Researcher: Which surface of the target does this antibody Fv cover? The target is ferrous iron transport protein A from Acidobacteriota, possibly just one domain of it.

Target sequence: MNLYQARSLSLLRISLISGGWGVRRNLNQLGLHVGDEISVVRKAPFGGPLVVDTRGHRVAIGRRLAEKIGVEVLP

Starting design: VH: EVQLVESGGGLVQPGGSLRLSCAASGFTFDDYDMNWVRQAPGKGLEWVSYIDNDGANTYYADSVKGRFTISRDNAKNSLYLQMNSLRAEDTAVYYCARLKLLDGDGPAFDHWGQGTLVTVSS VL: DIQLTQSPSSLSASVGDRVTITCQASQDIGTNLNWYQQKPGKAPKLLIYDASTLHTGVPSRFSGSGSGTDFTFTISSLQPEDIATYYCQQLDPSYGATFGGGTKVEIK

Here is the predicted structure of the unmutated complex.
């Protein structure tokens, strides 16, 4: 599933990144990589952005970008 | 067939409380964000509250913040609105509305219930 | 908050007439504007979303256009079953949801 579809407060691992080099560059600048463990802290209404926690650092991710991040739910 | 059925409306005195329910059927309820919208008699539509599909995030119109609480029970396919400290201006038909799934497009309310009337009067 | 001003507040037209309703936003909302139809005593029904996209099953005589602050809803040939009040709506992650004041459409 993609990151935008994930339940709030779920512990997740980034499993893949779809889209072009520009998408990968944007995620790298936010400190996000395949294999990273993250959780969704908040989700704005009406298709708005998410806030994720990555190693205690909070990052806002827009819907279009979140849809390009594949995740798996961790036990 | 998608169905949303509101219940729990009635007559209540100012300062009273009421709990509305919305029973959902014909779709996977926990995939969808849900909303309450109200309409005072002879007036237009006013958005009241929003809850996301897993219930973790809730949002309210300023006119109801601190008095109303939206909740959902995904095991029962049900949406709720707890209304406290009711005022005459809360008199309205209350609708539950489903936010359509977003797939490269914008948000809209694609299905509405028939509504339930709340009357706040001494 | 984002305010939506609909015009006119009411109108009467004959069957077959072209009907035009406008919605003006207090600030730029891109194409994030929806149109709903509400028949007397019934719940609203989605007609158009994203300013111009026709919702599934909606007759092609209904259309929408515009972007930014100025939006138009058109019924190309008014039918008796189109007697209703029409509402524009915006949905914004920061400002919440706002409806226009409505336009009541009647048959002469």

Modeller: It covers a loop bearing Phe46, with basic patches around Arg7, Arg42, Lys43 and Arg63. Heavy chain (HC) and light chain (LC) side chains together surround Phe46. Numbering is sequential along each chain, and residues without HC or LC belong to the target. All structures and binding changes here are computed, with no measurement to confirm them.

Researcher: I'm tempted to drop HC D30P/F109A. Would that mean missing a better binder?

Modeller: No, predicted binding declines. HC Asp30 forms a salt bridge with Arg7, which proline only grazes, and alanine loses the packing of HC Phe109 against Phe46. New contacts elsewhere, including a salt bridge from HC Asp33 to Lys43, apparently don't compensate. The starting design stays.

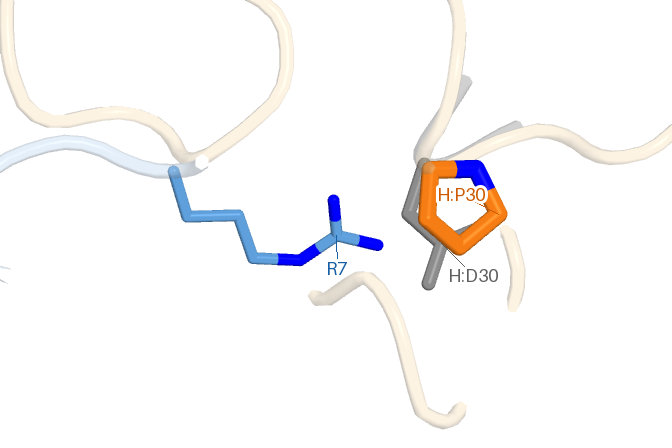
HC D30P near Arg7, with the old side chain gray, the new one orange and target residues blue. In every panel, a dashed line is a polar contact in that particular model; the discussion ignores those that don't recur across predictions.

Researcher: Estimate whether HC N35E/D105L improves, impairs or maintains binding.

Modeller: It likely impairs it badly. HC Asn35 sits at the edge of Phe46, and the backbone of HC Asp105 hydrogen-bonds to Arg63. The variant has no reliable docked arrangement, so its contacts can't explain the result. Placing a charge by an aromatic ring and removing an acid near arginine are both plausible costs.

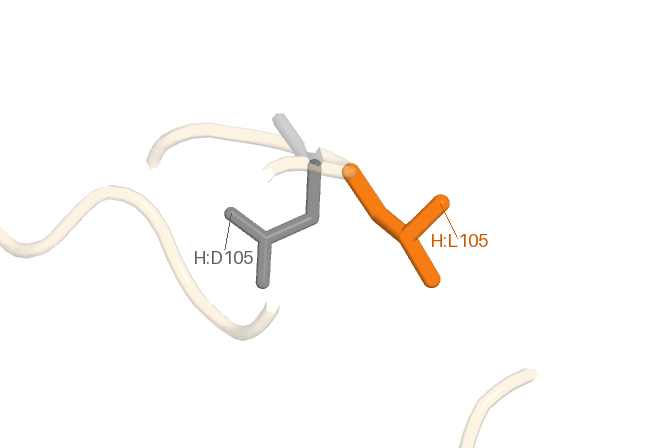
HC D105L overlaid on the earlier design's pose, with no target residue close enough to draw.

Researcher: What is the expected affinity change for HC A56Y/L99F?

Modeller: A predicted increase, making this the best design so far. HC Ala56 hardly reaches Ser8, whereas tyrosine lies against Ser8 and Leu9. HC Phe99 keeps leucine's contact with Phe46, now ring against ring. HC Tyr59 gains a hydrogen bond to Arg42, and HC Leu101 meets Gly47 and Arg63, though some other CDR-H3 contacts go. Fuller packing may explain the gain, but neither edit can take sole credit.

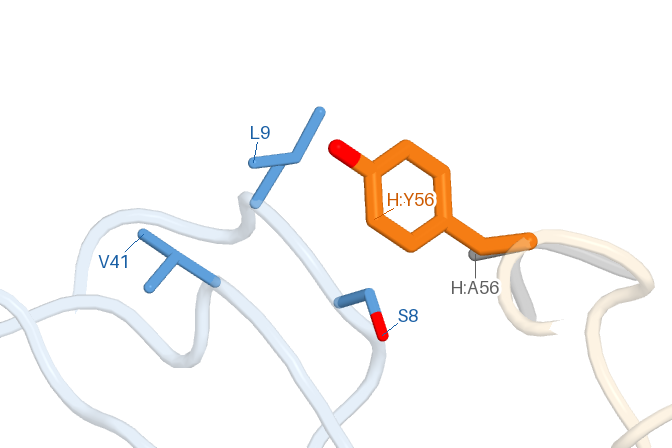
HC A56Y beside Ser8, Leu9 and Val41.

Researcher: Would HC Y50L/N57Y bind any differently from the best design so far?

Modeller: Yes, much more weakly in the prediction. Leucine at HC 50 still touches Pro45 and Phe46 but lacks the hydroxyl to bond with the Phe46 backbone. Tyrosine at HC 57 trades asparagine's hydrogen bonds to Ser8 and the Lys43 backbone for bonds to the Val41 and Arg42 backbone. HC Tyr59 also loses its bond to Arg42. The original polar network may simply fit better.

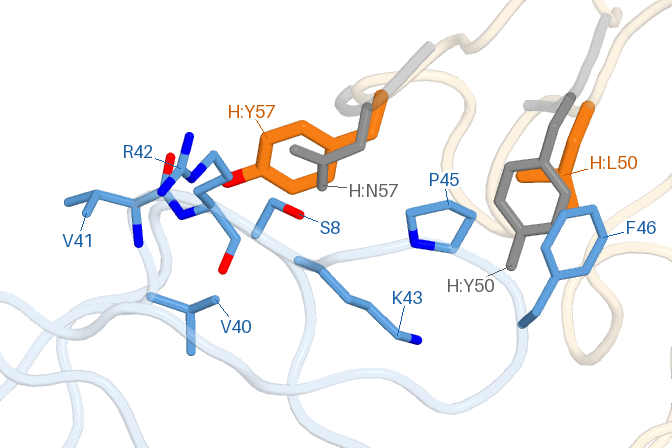
HC Y50L/N57Y with Ser8, Val40 through Lys43, Pro45 and Phe46.

Researcher: Does HC Y56D/N57Y make the association less stable?

Modeller: Yes, the modelled association is far less stable. Aspartate at HC 56 hydrogen-bonds to Ser8 but gives up Leu9, and HC Tyr57 again loses both of asparagine's bonds. HC Asp54 gains a salt bridge with Arg7, while HC Tyr50 and HC Gly104 lose hydrogen bonds. I infer that the new polar contacts don't replace what is lost.

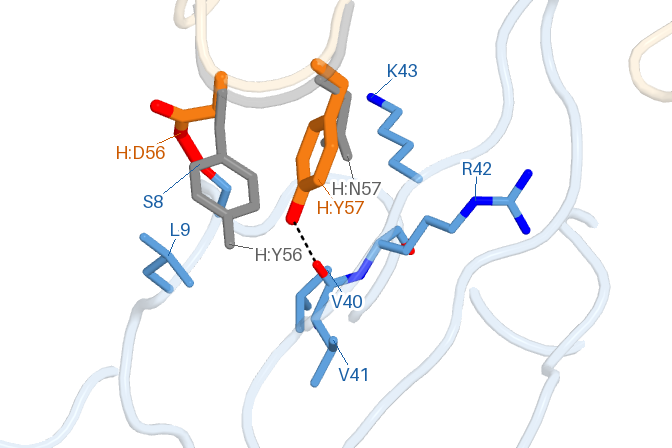
HC Y56D/N57Y with Ser8, Leu9 and Val40 through Lys43.

Researcher: Quick question: does HC Y56G/F99L make it bind better?

Modeller: No, it is predicted to bind far worse. Glycine at HC 56 has no side chain to cover Ser8 and Leu9, while HC Leu99 still meets Phe46. HC Asp105 also loses a salt bridge to Arg63 that it has in the best design so far. Removing both rings probably leaves the interface less well filled.

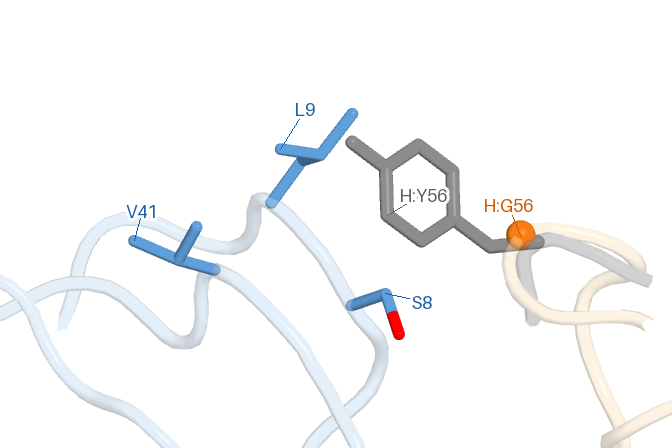
HC Y56G near Ser8, Leu9 and Val41.

Researcher: Would I miss a better binder by dropping HC D54L/G104Q?

Modeller: No, predicted binding falls sharply. HC Asp54 hydrogen-bonds to the Ser8 backbone, and the backbone of HC Gly104 to Arg63. The variant can't be placed with confidence, so explanations are tentative: leucine's side chain cannot accept a hydrogen bond, and glutamine may restrict a loop shape that glycine allows.

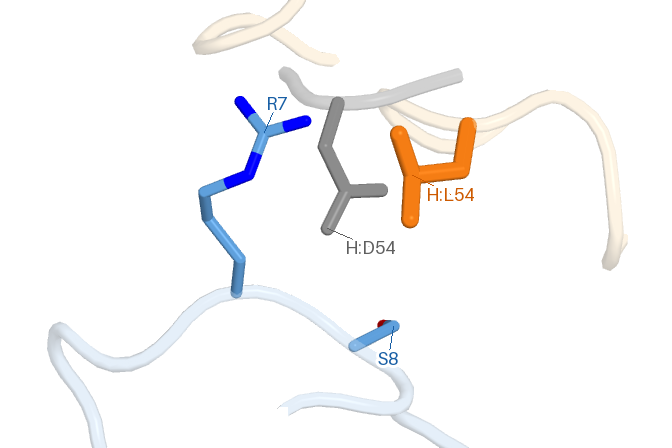
HC D54L beside Arg7 and Ser8.

Researcher: Does HC F99Y/F109M improve, impair or maintain binding?

Modeller: It likely impairs it severely. Both HC phenylalanines rest against Phe46, and without them the model finds no convincing binding position. A hydroxyl may be awkward to bury in this nonpolar pocket, and flexible methionine may be a poor substitute for a flat ring.

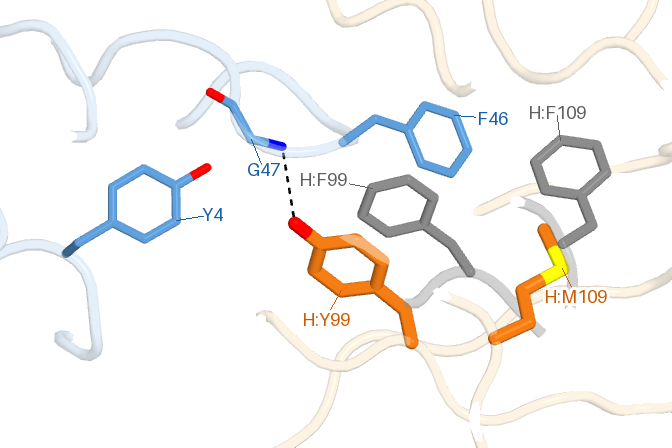
HC F99Y/F109M with Tyr4, Phe46 and Gly47.

Researcher: What affinity change do you expect for LC D92E/P93G?

Modeller: A large predicted decrease. LC Asp92 only brushes Phe46, while LC Pro93 sits against Gly48. The variant's placement is too uncertain to read contacts from. Glycine removes proline's ring and its rigidity, which could loosen CDR-L3, but the longer acid might contribute too.

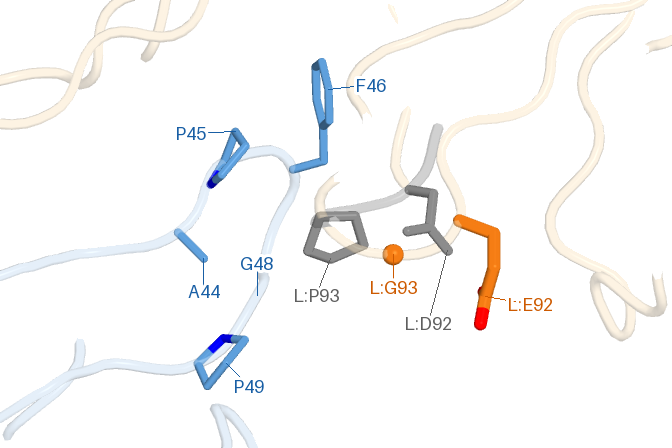
LC D92E/P93G overlaid on the earlier design's pose, with Ala44, Pro45, Phe46, Gly48 and Pro49.

Researcher: Would HC Y59T/F99I bind differently from the best design so far?

Modeller: Yes, far more weakly in the model. HC Tyr59 lies along Arg42, Ala44 and Pro45, hydrogen-bonding to Arg42 and the Lys43 backbone. Threonine retains just a glancing touch on Pro45. HC Ile99 still contacts Phe46, and the contacts to Arg63 rearrange. Losing tyrosine's reach looks costly, though the edits aren't separated.

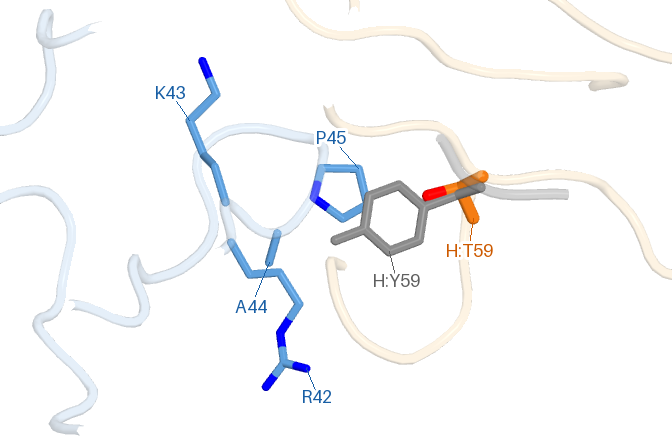
HC Y59T beside Arg42, Lys43, Ala44 and Pro45.

Researcher: Does HC D54I/F99W destabilize the complex?

Modeller: Yes, predicted stability drops greatly. Isoleucine cannot reproduce the hydrogen bond from HC Asp54 to the Ser8 backbone, and tryptophan may be too bulky where HC Phe99 meets Phe46. With no trustworthy model of this complex, both ideas remain guesses.

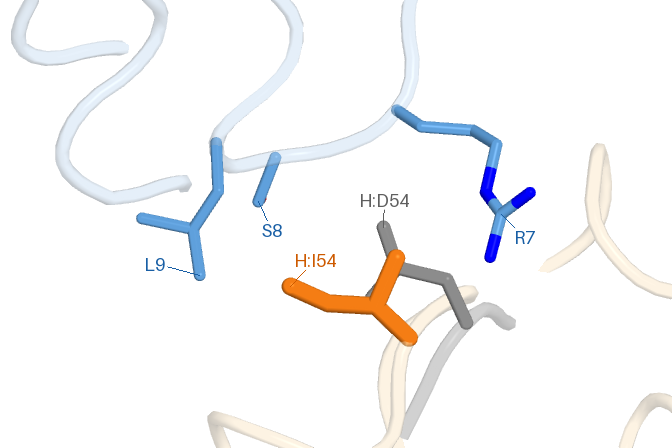
HC D54I near Arg7, Ser8 and Leu9.

Researcher: Briefly, does HC N57Y/P107L bind better?

Modeller: No, computed binding is far worse, and the antibody docks differently. HC 57 leaves Ser8, Arg42 and Lys43 to lie against Val23 and Asn26. HC 107 goes from skimming Phe46 to skimming Trp21. All three designs with HC Tyr57 fare badly, suggesting that the site prefers compact asparagine, although each carries a second edit.

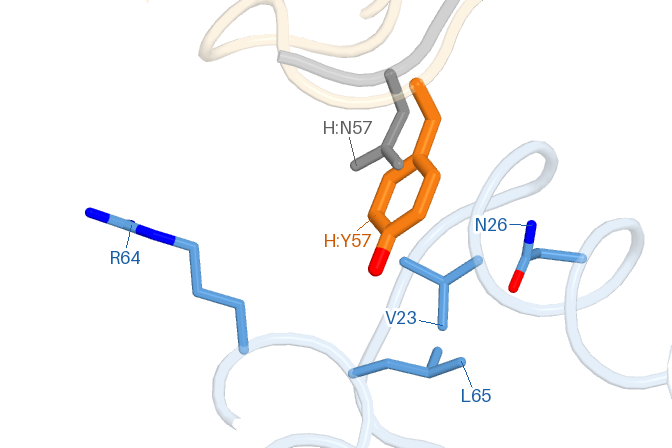
HC N57Y with the earlier binder overlaid on this design's pose, showing Val23, Asn26, Arg64 and Leu65.

Researcher: I'm tempted to leave out HC Y56S/D105G. Would I lose a better binder?

Modeller: No, predicted binding declines steeply. Serine at HC 56 scarcely reaches Ser8 and no longer covers Leu9. Glycine at HC 105 removes aspartate's salt bridges to Arg63 and Arg64. HC Asn57 and HC Tyr59 shed contacts too. The design probably suffers from loosening two separate parts of the interface.

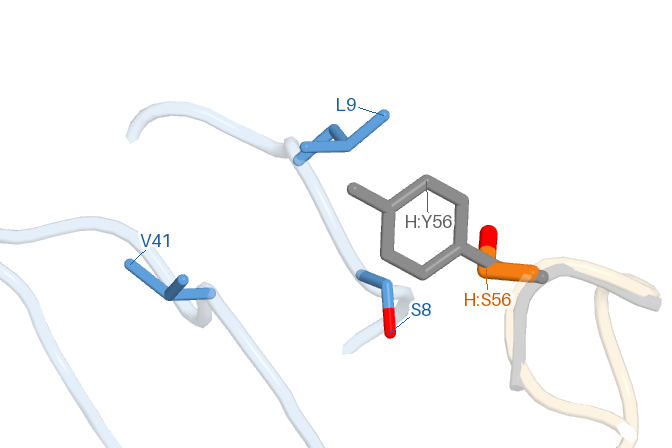
HC Y56S near Ser8, Leu9 and Val41.

Researcher: Estimate whether HC F99L/L101F improves, impairs or maintains binding.

Modeller: It likely impairs it. HC Leu99 still touches Phe46, and phenylalanine at HC 101 keeps leucine's contacts with Gly47 and Arg63 while adding Phe46. Those contacts don't explain the decline. Perhaps a ring fits better at HC 99 than at HC 101.

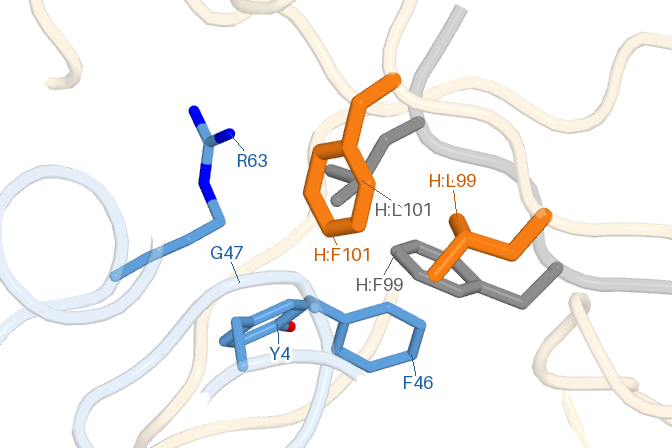
HC F99L/L101F with Tyr4, Phe46, Gly47 and Arg63.

Researcher: What is the expected affinity change for HC D52S/N53W?

Modeller: A predicted increase, so this becomes the best design so far. HC Asn53 has no lasting target contact, whereas tryptophan lies against Arg7, and a broad aromatic face suits arginine's flat, charged group. HC Ser52 gives up only aspartate's faint contacts with Ser8 and Lys43. HC Asp54 adds a hydrogen bond to Ser8, while HC Tyr50 loses its bond to the Phe46 backbone and HC Asn57 its packing against Arg42. Tryptophan is a plausible cause, but serine may help.

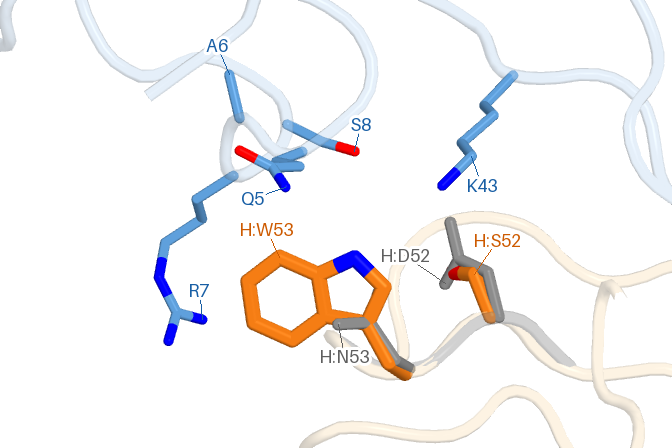
HC D52S/N53W with Gln5, Ala6, Arg7, Ser8 and Lys43.

Researcher: Would HC F109Y/LC L91V bind any differently from the best design so far?

Modeller: Yes, it is predicted to bind much more weakly. Both positions contact Phe46 before and after, and HC Tyr50 even regains its hydrogen bond, so the contacts offer no explanation. An added hydroxyl or a shorter branched side chain could spoil a close fit.

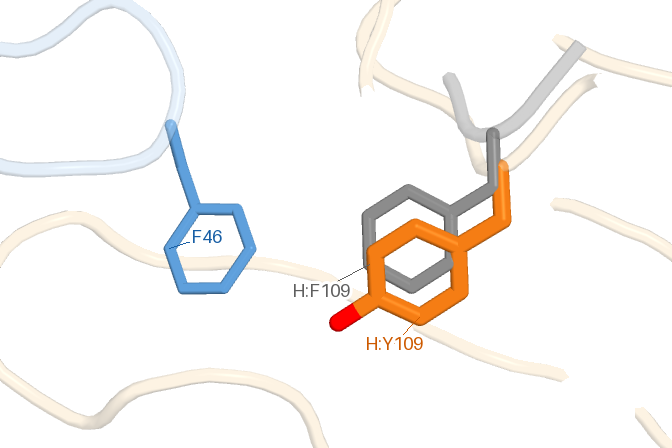
HC F109Y beside Phe46.

Researcher: Which design comes out best overall, and what does this target want?

Modeller: The one carrying HC D52S/N53W/A56Y/L99F. It is predicted to bind far better than the start, with a confidently modelled interface.

Final design: VH: EVQLVESGGGLVQPGGSLRLSCAASGFTFDDYDMNWVRQAPGKGLEWVSYISWDGYNTYYADSVKGRFTISRDNAKNSLYLQMNSLRAEDTAVYYCARFKLLDGDGPAFDHWGQGTLVTVSS VL: DIQLTQSPSSLSASVGDRVTITCQASQDIGTNLNWYQQKPGKAPKLLIYDASTLHTGVPSRFSGSGSGTDFTFTISSLQPEDIATYYCQQLDPSYGATFGGGTKVEIK

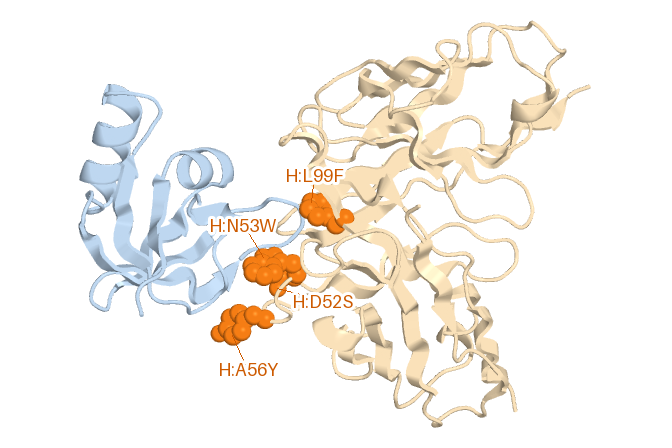
The whole final complex, with the target pale blue, the binder pale orange and side chains that differ from the start as orange spheres.

The predictions favor a close, largely nonpolar pocket for Phe46, built from HC Trp47, Tyr50, Phe99 and Phe109 with LC Leu91 and Ala97. LC Pro93 and HC Leu101 cover the adjacent target glycines.

Around that core, they favor aromatic side chains: HC Trp53 against Arg7, HC Tyr56 over Ser8 and Leu9, and HC Tyr59 along Arg42 to Pro45. Small polar residues supply hydrogen bonds and charge pairing, with HC Asp54 at Ser8, HC Asn57 at Ser8 and Lys43, HC Gly104 at Arg63, and HC Asp105 at Arg63 and Arg64.

They disfavor resizing the pocket's side chains or adding hydroxyls there, shrinking HC Tyr56 or Tyr59, putting tyrosine at HC 57, and removing the acids at HC 54 and 105. Because every edit comes paired, these preferences for individual positions remain inferences.